Nanobody design against RNA polymerase sigma-70 region 4 domain-containing protein

The target is an RNA polymerase sigma-70 region 4 domain-containing protein from Negativicoccus succinicivorans.

Target sequence: MIKCNRQARAELEGLREMNARIDALIMDREKLAARATSLARPLSEPVSGTRQSDIANAAAKLVDMGREIDRTIDEYYERKDQILEKINALSDARYRLLLSWYYVQTERLTLEEVADKMGYHHQSLRRLHVLALDAYQKKHFS

Starting nanobody, numbered sequentially along the chain: QVQLVETGGGLVQPGGSLRLSCTASGFTLSSDDTTWYRQAPGKQRELVAVIMKVGGIPNYTDSVRGRFTISRDNTKNMVYLQMNSLKPEDTAVYYCNVFSSSSWGQGTQVTVSS

Co-folded model of the target and the binder:
Amino acid sequence: MIKCNRQARAELEGLREMNARIDALIMDREKLAARATSLARPLSEPVSGTRQSDIANAAAKLVDMGREIDRTIDEYYERKDQILEKINALSDARYRLLLSWYYVQTERLTLEEVADKMGYHHQSLRRLHVLALDAYQKKHFS
Amino acid sequence: QVQLVETGGGLVQPGGSLRLSCTASGFTLSSDDTTWYRQAPGKQRELVAVIMKVGGIPNYTDSVRGRFTISRDNTKNMVYLQMNSLKPEDTAVYYCNVFSSSSWGQGTQVTVSS
């Protein structure tokens, strides 16, 4: 009773968190790339040992961040495919639509925005959300 | 940028049938969820049916379940709404849209009257 849909919540929220993490990693890498461009001034100026070390460190970090982004994107799409298959196994069409639109779409909507798109009052959608999570939990974690 | 065109509306008697069509230019309908909505005079636009991108899985609002069928023809880039056993309460302008779009077509009028 107490943990009726805890595993379902963790799995589905985990997908939203991975999507958000990818956005954050890309933003952080873009910021570092901008700093690295500022450090790499025109060749007409001498490059000091400290500046050259800073440039090399930034370049190495950009490579590392790029690899992490690629790895996270690959994991995200694999997890997304698995979760979509699990959502589509649910028998109630309302549950499938809600969970797909809230958890799986790349654009992260609020529950209120999903309710608006589905034509539900916000309170009714919140109840439907609990029911959808309970069904997912029962189907895939019982 | 997505442009949606709804066709197939008309005047029909209670118990009759109509088939609505949704087509899009500049967009592949199978790449997103496609939804039919309707708006009756003085009411808010409401969801009628959805066909999911993955697997073509349909979803229907309760008032049309068993009477309406949503389907997709990927080779023609069209989505259909087959409406059977029509009732006066189904009278509305019908619109299709995709999840990623906030732009609306002109819709197609369905009128169910004796």
């Amino acid at each position: 009773m107490i943990k009726c849909n805890r595993q379902a919540r963790a799995e589905l929220e985990g997908l939203r968190e991975m999507n958000a993490r990818i956005d954050a990693l890309i933003m952080d890498r873009e910021k570092l790339a901008a700093r690295a461009t500022s450090l790499a001034r025109p060749l007409s100026e001498p490059v000091s040992g400290t500046r050259q070390s800073d440039i090399a460190n930034a370049a190495a970090k950009l490579v590392d961040m790029g690899r992490e982004i690629d790895r996270t994107i690959d994991e995200y799409y694999e997890r997304k495919d698995q979760i979509l298959e699990k959502i589509n196994a649910l028998s109630d069409a309302r549950y499938r639509l809600l969970l797909s639109w809230y958890y799986v779409q790349t654009e992260r909507l609020t529950l209120e925005e999903v309710a608006d798109k589905m034509g539900y009052h916000h309170q009714s959608l919140r109840r439907l959300h609990v029911l959808a999570l309970d069904a997912y939990q029962k189907k895939h974690f019982s | 940028q997505v442009q949606l065109v709804e066709t197939g509306g008309g005047l029909v008697q209670p118990g009759g049938s109509l088939r609505l069509s949704c087509t899009a230019s500049g967009f592949t309908l199978s790449s997103d969820d496609t939804t039919w909505y309707r708006q009756a005079p003085g009411k808010q636009r409401e969801l009628v049916a959805v066909i999911m991108k993955v697997g073509g899985i349909p979803n229907y609002t309760d008032s049309v379940r068993g009477r309406f069928t949503i389907s997709r023809d990927n080779t023609k880039n069209m989505v259909y709404l087959q409406m059977n056993s029509l009732k006066p309460e189904d009278t509305a302008v019908y619109y299709c849209n995709v999840f990623s779009s906030s732009s609306w077509g002109q819709g197609t009028q369905v009128t169910v009257s004796s």

All structures and effects on binding described here are computed predictions, and none has been measured.

1. Mutating Asn59 to Met in the binder's CDR2 leaves predicted affinity about level with the starting design, which remains the reference. Asn59 rests against target Ala93, and methionine reaches target Leu97 as well, but the added contact brings no clear benefit.

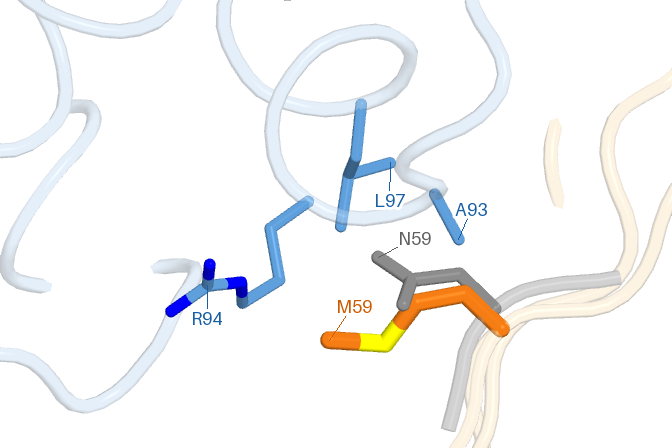
Asn59 to Met, with the old side chain in gray, the new one in orange and target Ala93, Arg94 and Leu97 in blue. The close-ups each come from a single predicted structure, whose polar contacts are dashed; the discussion ignores those that don't recur across predictions.

2. With Phe99 to Thr in CDR3, predicted binding is far weaker. The phenylalanine lies against target Trp101, Gln105, Leu109 and Lys117, and a backbone hydrogen bond also links it to Lys117. With threonine, the binder has no reliable placement on the target, which suggests that a small polar side chain cannot replace the ring's broad packing.

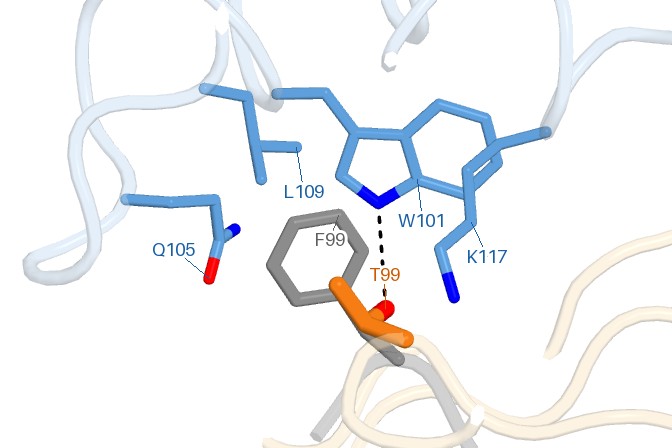
Phe99 to Thr beside target Trp101, Gln105, Leu109 and Lys117.

3. Asp33 to Leu in CDR1 sends computed binding sharply down. The aspartate forms a hydrogen bond with target Trp101, which leucine's similarly sized but nonpolar side chain cannot do. No dependable complex is predicted, so this polar contact may help anchor the binder.

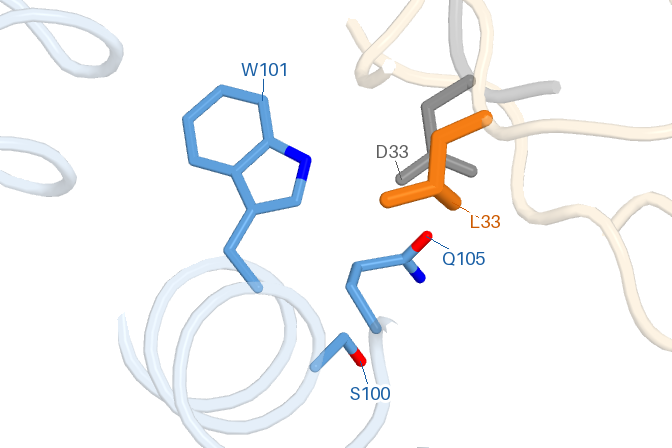
Asp33 to Leu with target Ser100, Trp101 and Gln105.

4. Asn59 to Tyr in CDR2 gives much higher predicted affinity and becomes the reference. Where asparagine meets only target Ala93, tyrosine covers Ala93, Arg94 and Leu97 along a helix, and binder Thr35 gains a contact with target Trp101. Since methionine also reaches Leu97 without benefit, the gain plausibly comes from a broad, rigid ring fitting the whole patch, including Arg94.

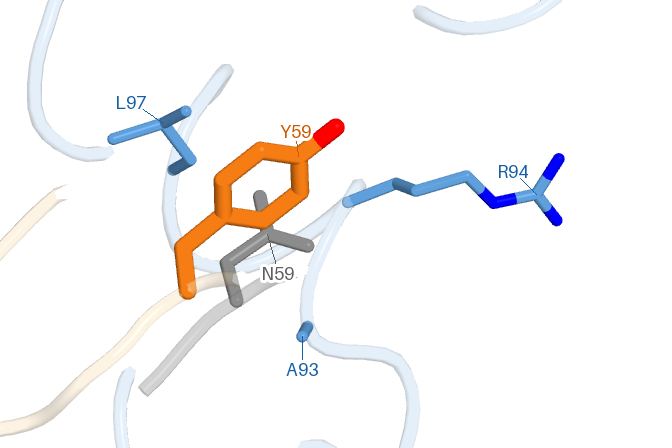
Asn59 to Tyr with target Ala93, Arg94 and Leu97.

5. Gly56 to Asn in CDR2 leaves computed binding essentially unchanged. Neither residue keeps a consistent contact with the target, which fits the neutral result, and the mutation is not carried forward.

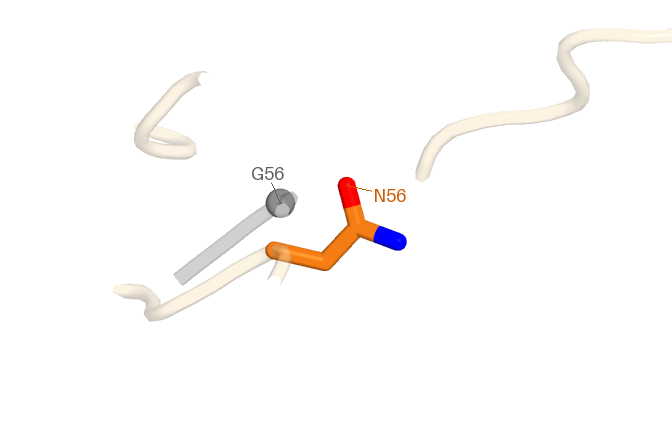
Gly56 to Asn, with no target residue near enough to be drawn.

6. After Gly55 to Ile in CDR2, predicted binding is about as strong as before, and the reference stands. Glycine has no stable partner, whereas isoleucine packs against target Leu84, Ile87 and Asn88. Binder Ile57 loses its own contact with Asn88, however, so the loop may be trading one interaction for another.

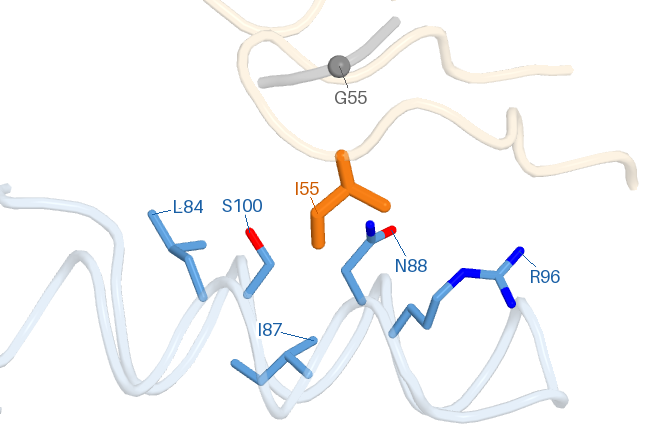
Gly55 to Ile, with the old binder overlaid on the new pose, near target Leu84, Ile87, Asn88, Arg96 and Ser100.

7. Phe99 to Asp in CDR3 makes predicted affinity much lower. Aspartate forms a salt bridge with target Lys117, but it gives up the ring's packing and puts a negative charge close to target Glu107. Binder Thr35 and Ile57 also lose their contacts with target Trp101 and Asn88, respectively. The salt bridge apparently cannot offset the lost packing and likely repulsion.

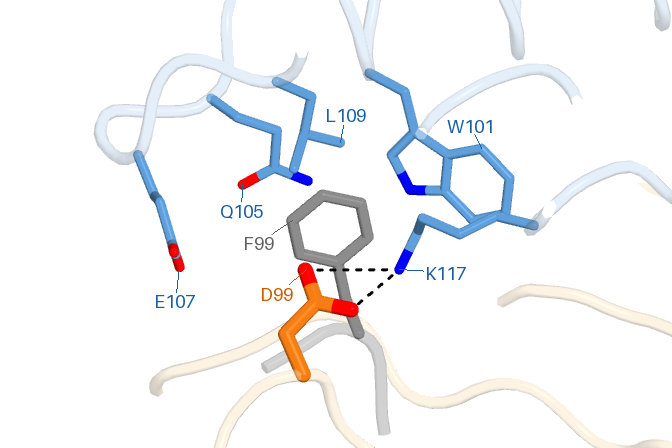
Phe99 to Asp among target Trp101, Gln105, Glu107, Leu109 and Lys117.

8. Tyr59 to Gln in CDR2 brings computed binding down steeply. Glutamine keeps the contact with target Ala93 and adds a hydrogen bond to target Arg96, but no longer covers Arg94 or Leu97. Binder Thr35 also parts from target Trp101. Covering the helix surface seems to matter more here than gaining a polar bond.

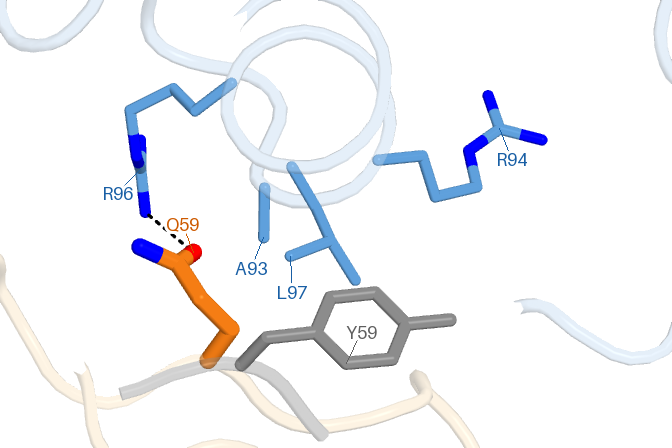
Tyr59 to Gln with target Ala93, Arg94, Arg96 and Leu97.

9. This trial combines Asp33 to His, Tyr59 to Gly and Phe99 to Leu, one in each CDR, and predicted binding is far weaker. In the reference, Asp33 hydrogen-bonds to target Trp101 and Gln105, while the two rings cover the patches around target Leu97 and Leu109. The variant finds no convincing binding position, and the loss cannot be assigned to any one mutation.

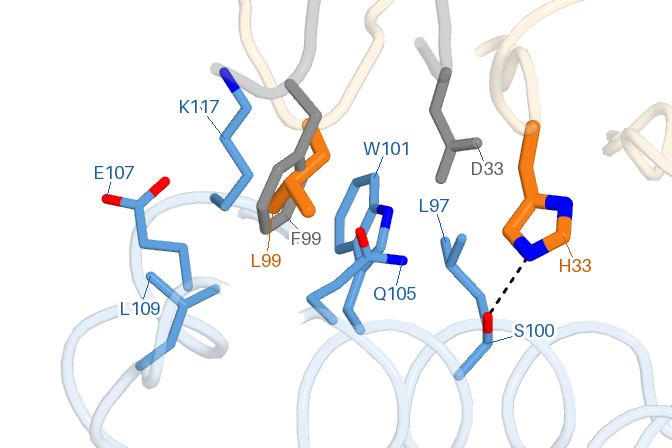
Phe99 to Leu and Asp33 to His, with target Leu97, Ser100, Trp101, Gln105, Glu107, Leu109 and Lys117.

10. With Asp33 to Gln in CDR1, predicted affinity is far lower, and the binder's placement becomes uncertain. Glutamine can form hydrogen bonds, but it is longer than aspartate and uncharged. Together with the leucine result, this suggests that bonding to target Trp101 and Gln105 depends on aspartate's short reach, its charge or both.

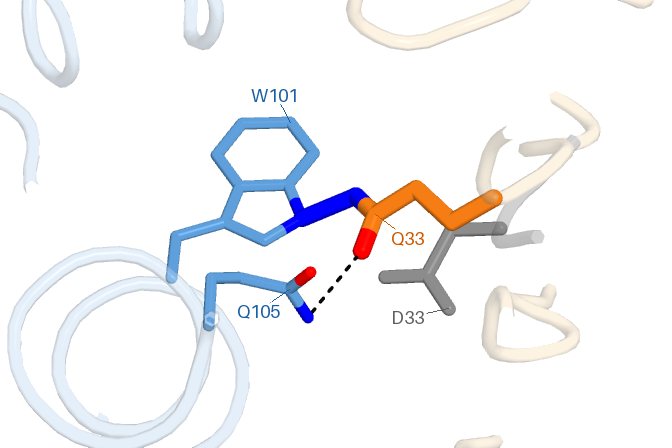
Asp33 to Gln beside target Trp101 and Gln105.

11. Tyr59 to Leu in CDR2 gives weaker predicted binding, though the loss is smaller than with glutamine. Leucine touches the same target residues as tyrosine: Ala93, Arg94 and Leu97. Elsewhere, binder Thr35 and Val50 lose contact with target Trp101, and binder Ile57 exchanges packing against target Asn88 for a backbone hydrogen bond with target Arg96. Leucine may cover the local patch adequately while seating the rest of the binder less well.

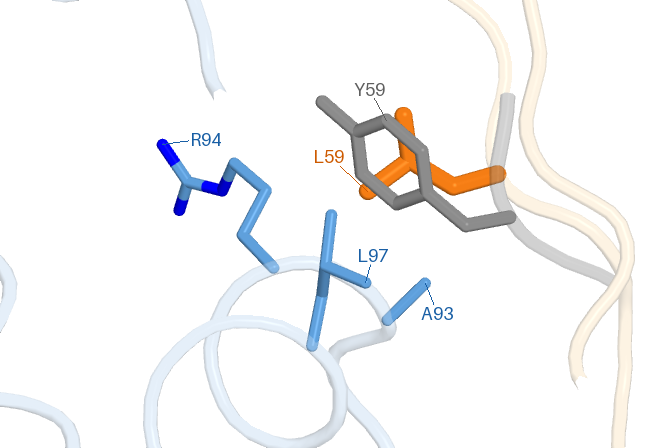
Tyr59 to Leu with target Ala93, Arg94 and Leu97.

12. On mutating Tyr59 to His in CDR2, computed binding goes down by a large margin. Tyrosine's fit over target Ala93, Arg94 and Leu97 gives way to a complex too uncertain to interpret. An aromatic ring alone appears insufficient, perhaps because histidine is smaller and more polar.

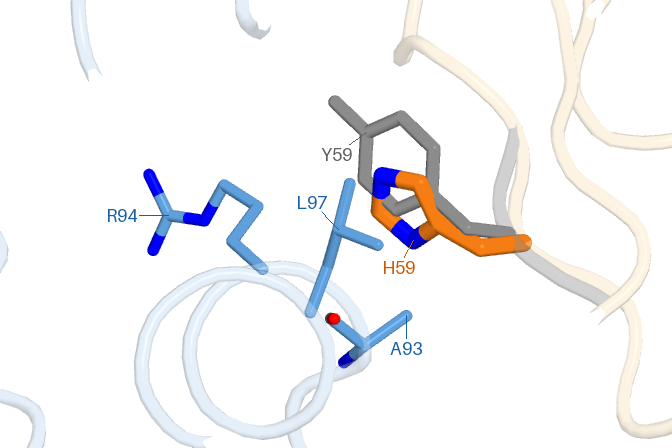
Tyr59 to His, with the variant overlaid on the earlier design's pose, near target Ala93, Arg94 and Leu97.

13. Gly55 to Ile, Gly56 to Asn and Ile57 to Asp, made together in CDR2, give higher predicted affinity, and all three enter the reference. Neither glycine has a lasting target contact, but Ile55 now packs against target Ile87, Asn88 and Arg96. Binder Asn56 and Val54 both gain backbone hydrogen bonds with Asn88, while position 57 swaps packing against Asn88 for a salt bridge with Arg96. The first two mutations are neutral alone and Asp57 is not tested alone, so the gain could come from the new charge or from the three acting together.

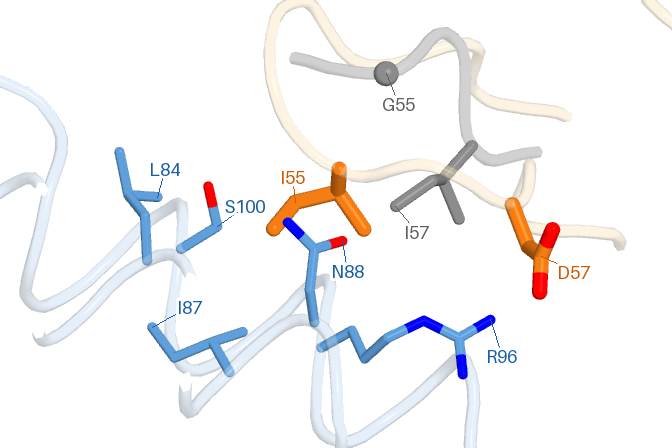
Gly55 to Ile and Ile57 to Asp, with the old binder overlaid on the new pose, near target Leu84, Ile87, Asn88, Arg96 and Ser100.

14. Combining Asp33 to Pro and Thr35 to Ser in CDR1 with Phe99 to Leu in CDR3 makes predicted binding much weaker. All three original residues contact target Trp101, and the variant has no trustworthy bound arrangement. Proline lacks aspartate's hydrogen-bonding group, and serine and leucine offer less packing surface than the residues they replace, but these effects cannot be separated.

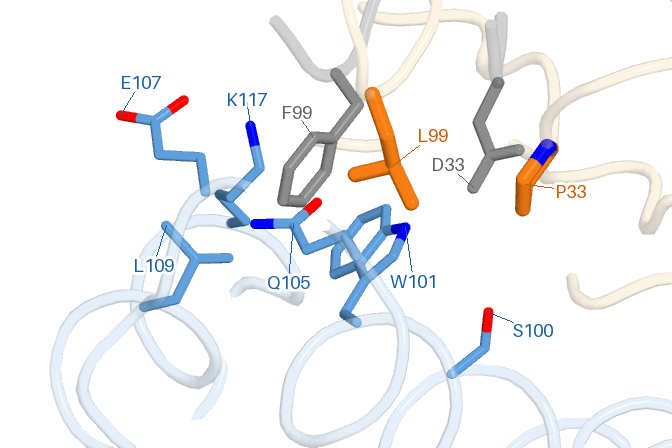
Phe99 to Leu and Asp33 to Pro, with target Ser100, Trp101, Gln105, Glu107, Leu109 and Lys117.

15. With Val54 to Trp in CDR2, computed binding goes up, and the variant becomes the reference. Valine packs only against target Leu84, while tryptophan also reaches target Lys80, Val104 and Gln105 and keeps the backbone hydrogen bond with Asn88. Binder Ile55 gains a contact with target Ser100. The large indole probably helps by spanning neighbouring helices that valine is too short to bridge.

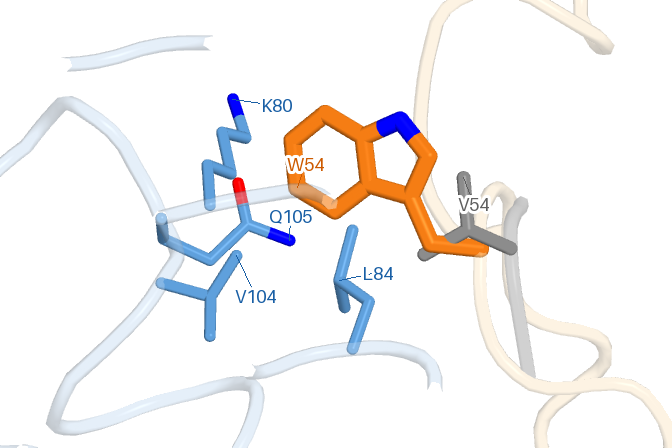
Val54 to Trp with target Lys80, Leu84, Val104 and Gln105.

The best design overall carries Val54 to Trp, Gly55 to Ile, Gly56 to Asn, Ile57 to Asp and Asn59 to Tyr, all in CDR2. Its predicted affinity is far higher than that of the starting nanobody, and its interface is modelled with confidence.

Final sequence: QVQLVETGGGLVQPGGSLRLSCTASGFTLSSDDTTWYRQAPGKQRELVAVIMKWINDPYYTDSVRGRFTISRDNTKNMVYLQMNSLKPEDTAVYYCNVFSSSSWGQGTQVTVSS

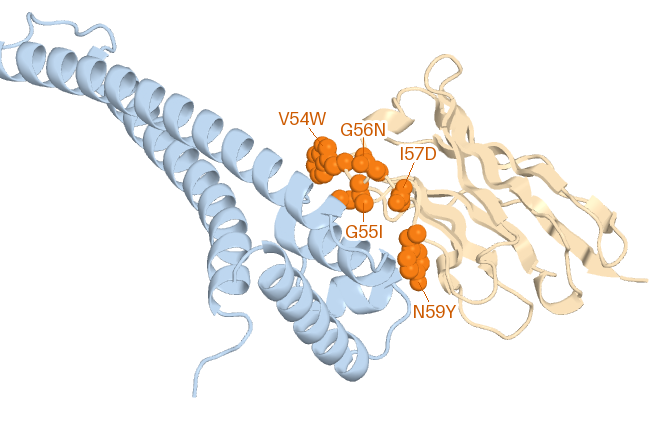
The whole final complex, with the target in pale blue, the binder in pale orange and the side chains that differ from the start as orange spheres.

The predictions favor a binder that surrounds target Trp101. Binder Asp33 supplies a short, charged hydrogen-bond acceptor for Trp101 and Gln105, and binder Phe99 spreads a hydrophobic ring across those residues and target Leu109 and Lys117. Binder Thr35, Val50 and Met52 add packing around target Trp101 and Leu97, while framework Tyr37 and Leu47 meet the target's Lys117 backbone and Met118, respectively. None of these supporting positions is tested alone.

In CDR2, the predictions favor tyrosine at 59 over target Ala93, Arg94 and Leu97, and a large aromatic side chain at 54 between target Leu84 and Val104. Binder Ile55, Asn56 and Asp57 are favored as a set near target Asn88 and Arg96, although the Asp57 salt bridge is not among the final design's contacts and its role remains uncertain. The predictions argue against replacing Asp33, even with polar glutamine, against small polar or acidic residues at 99, and against trading the ring packing at 59 or 99 for a hydrogen bond or salt bridge.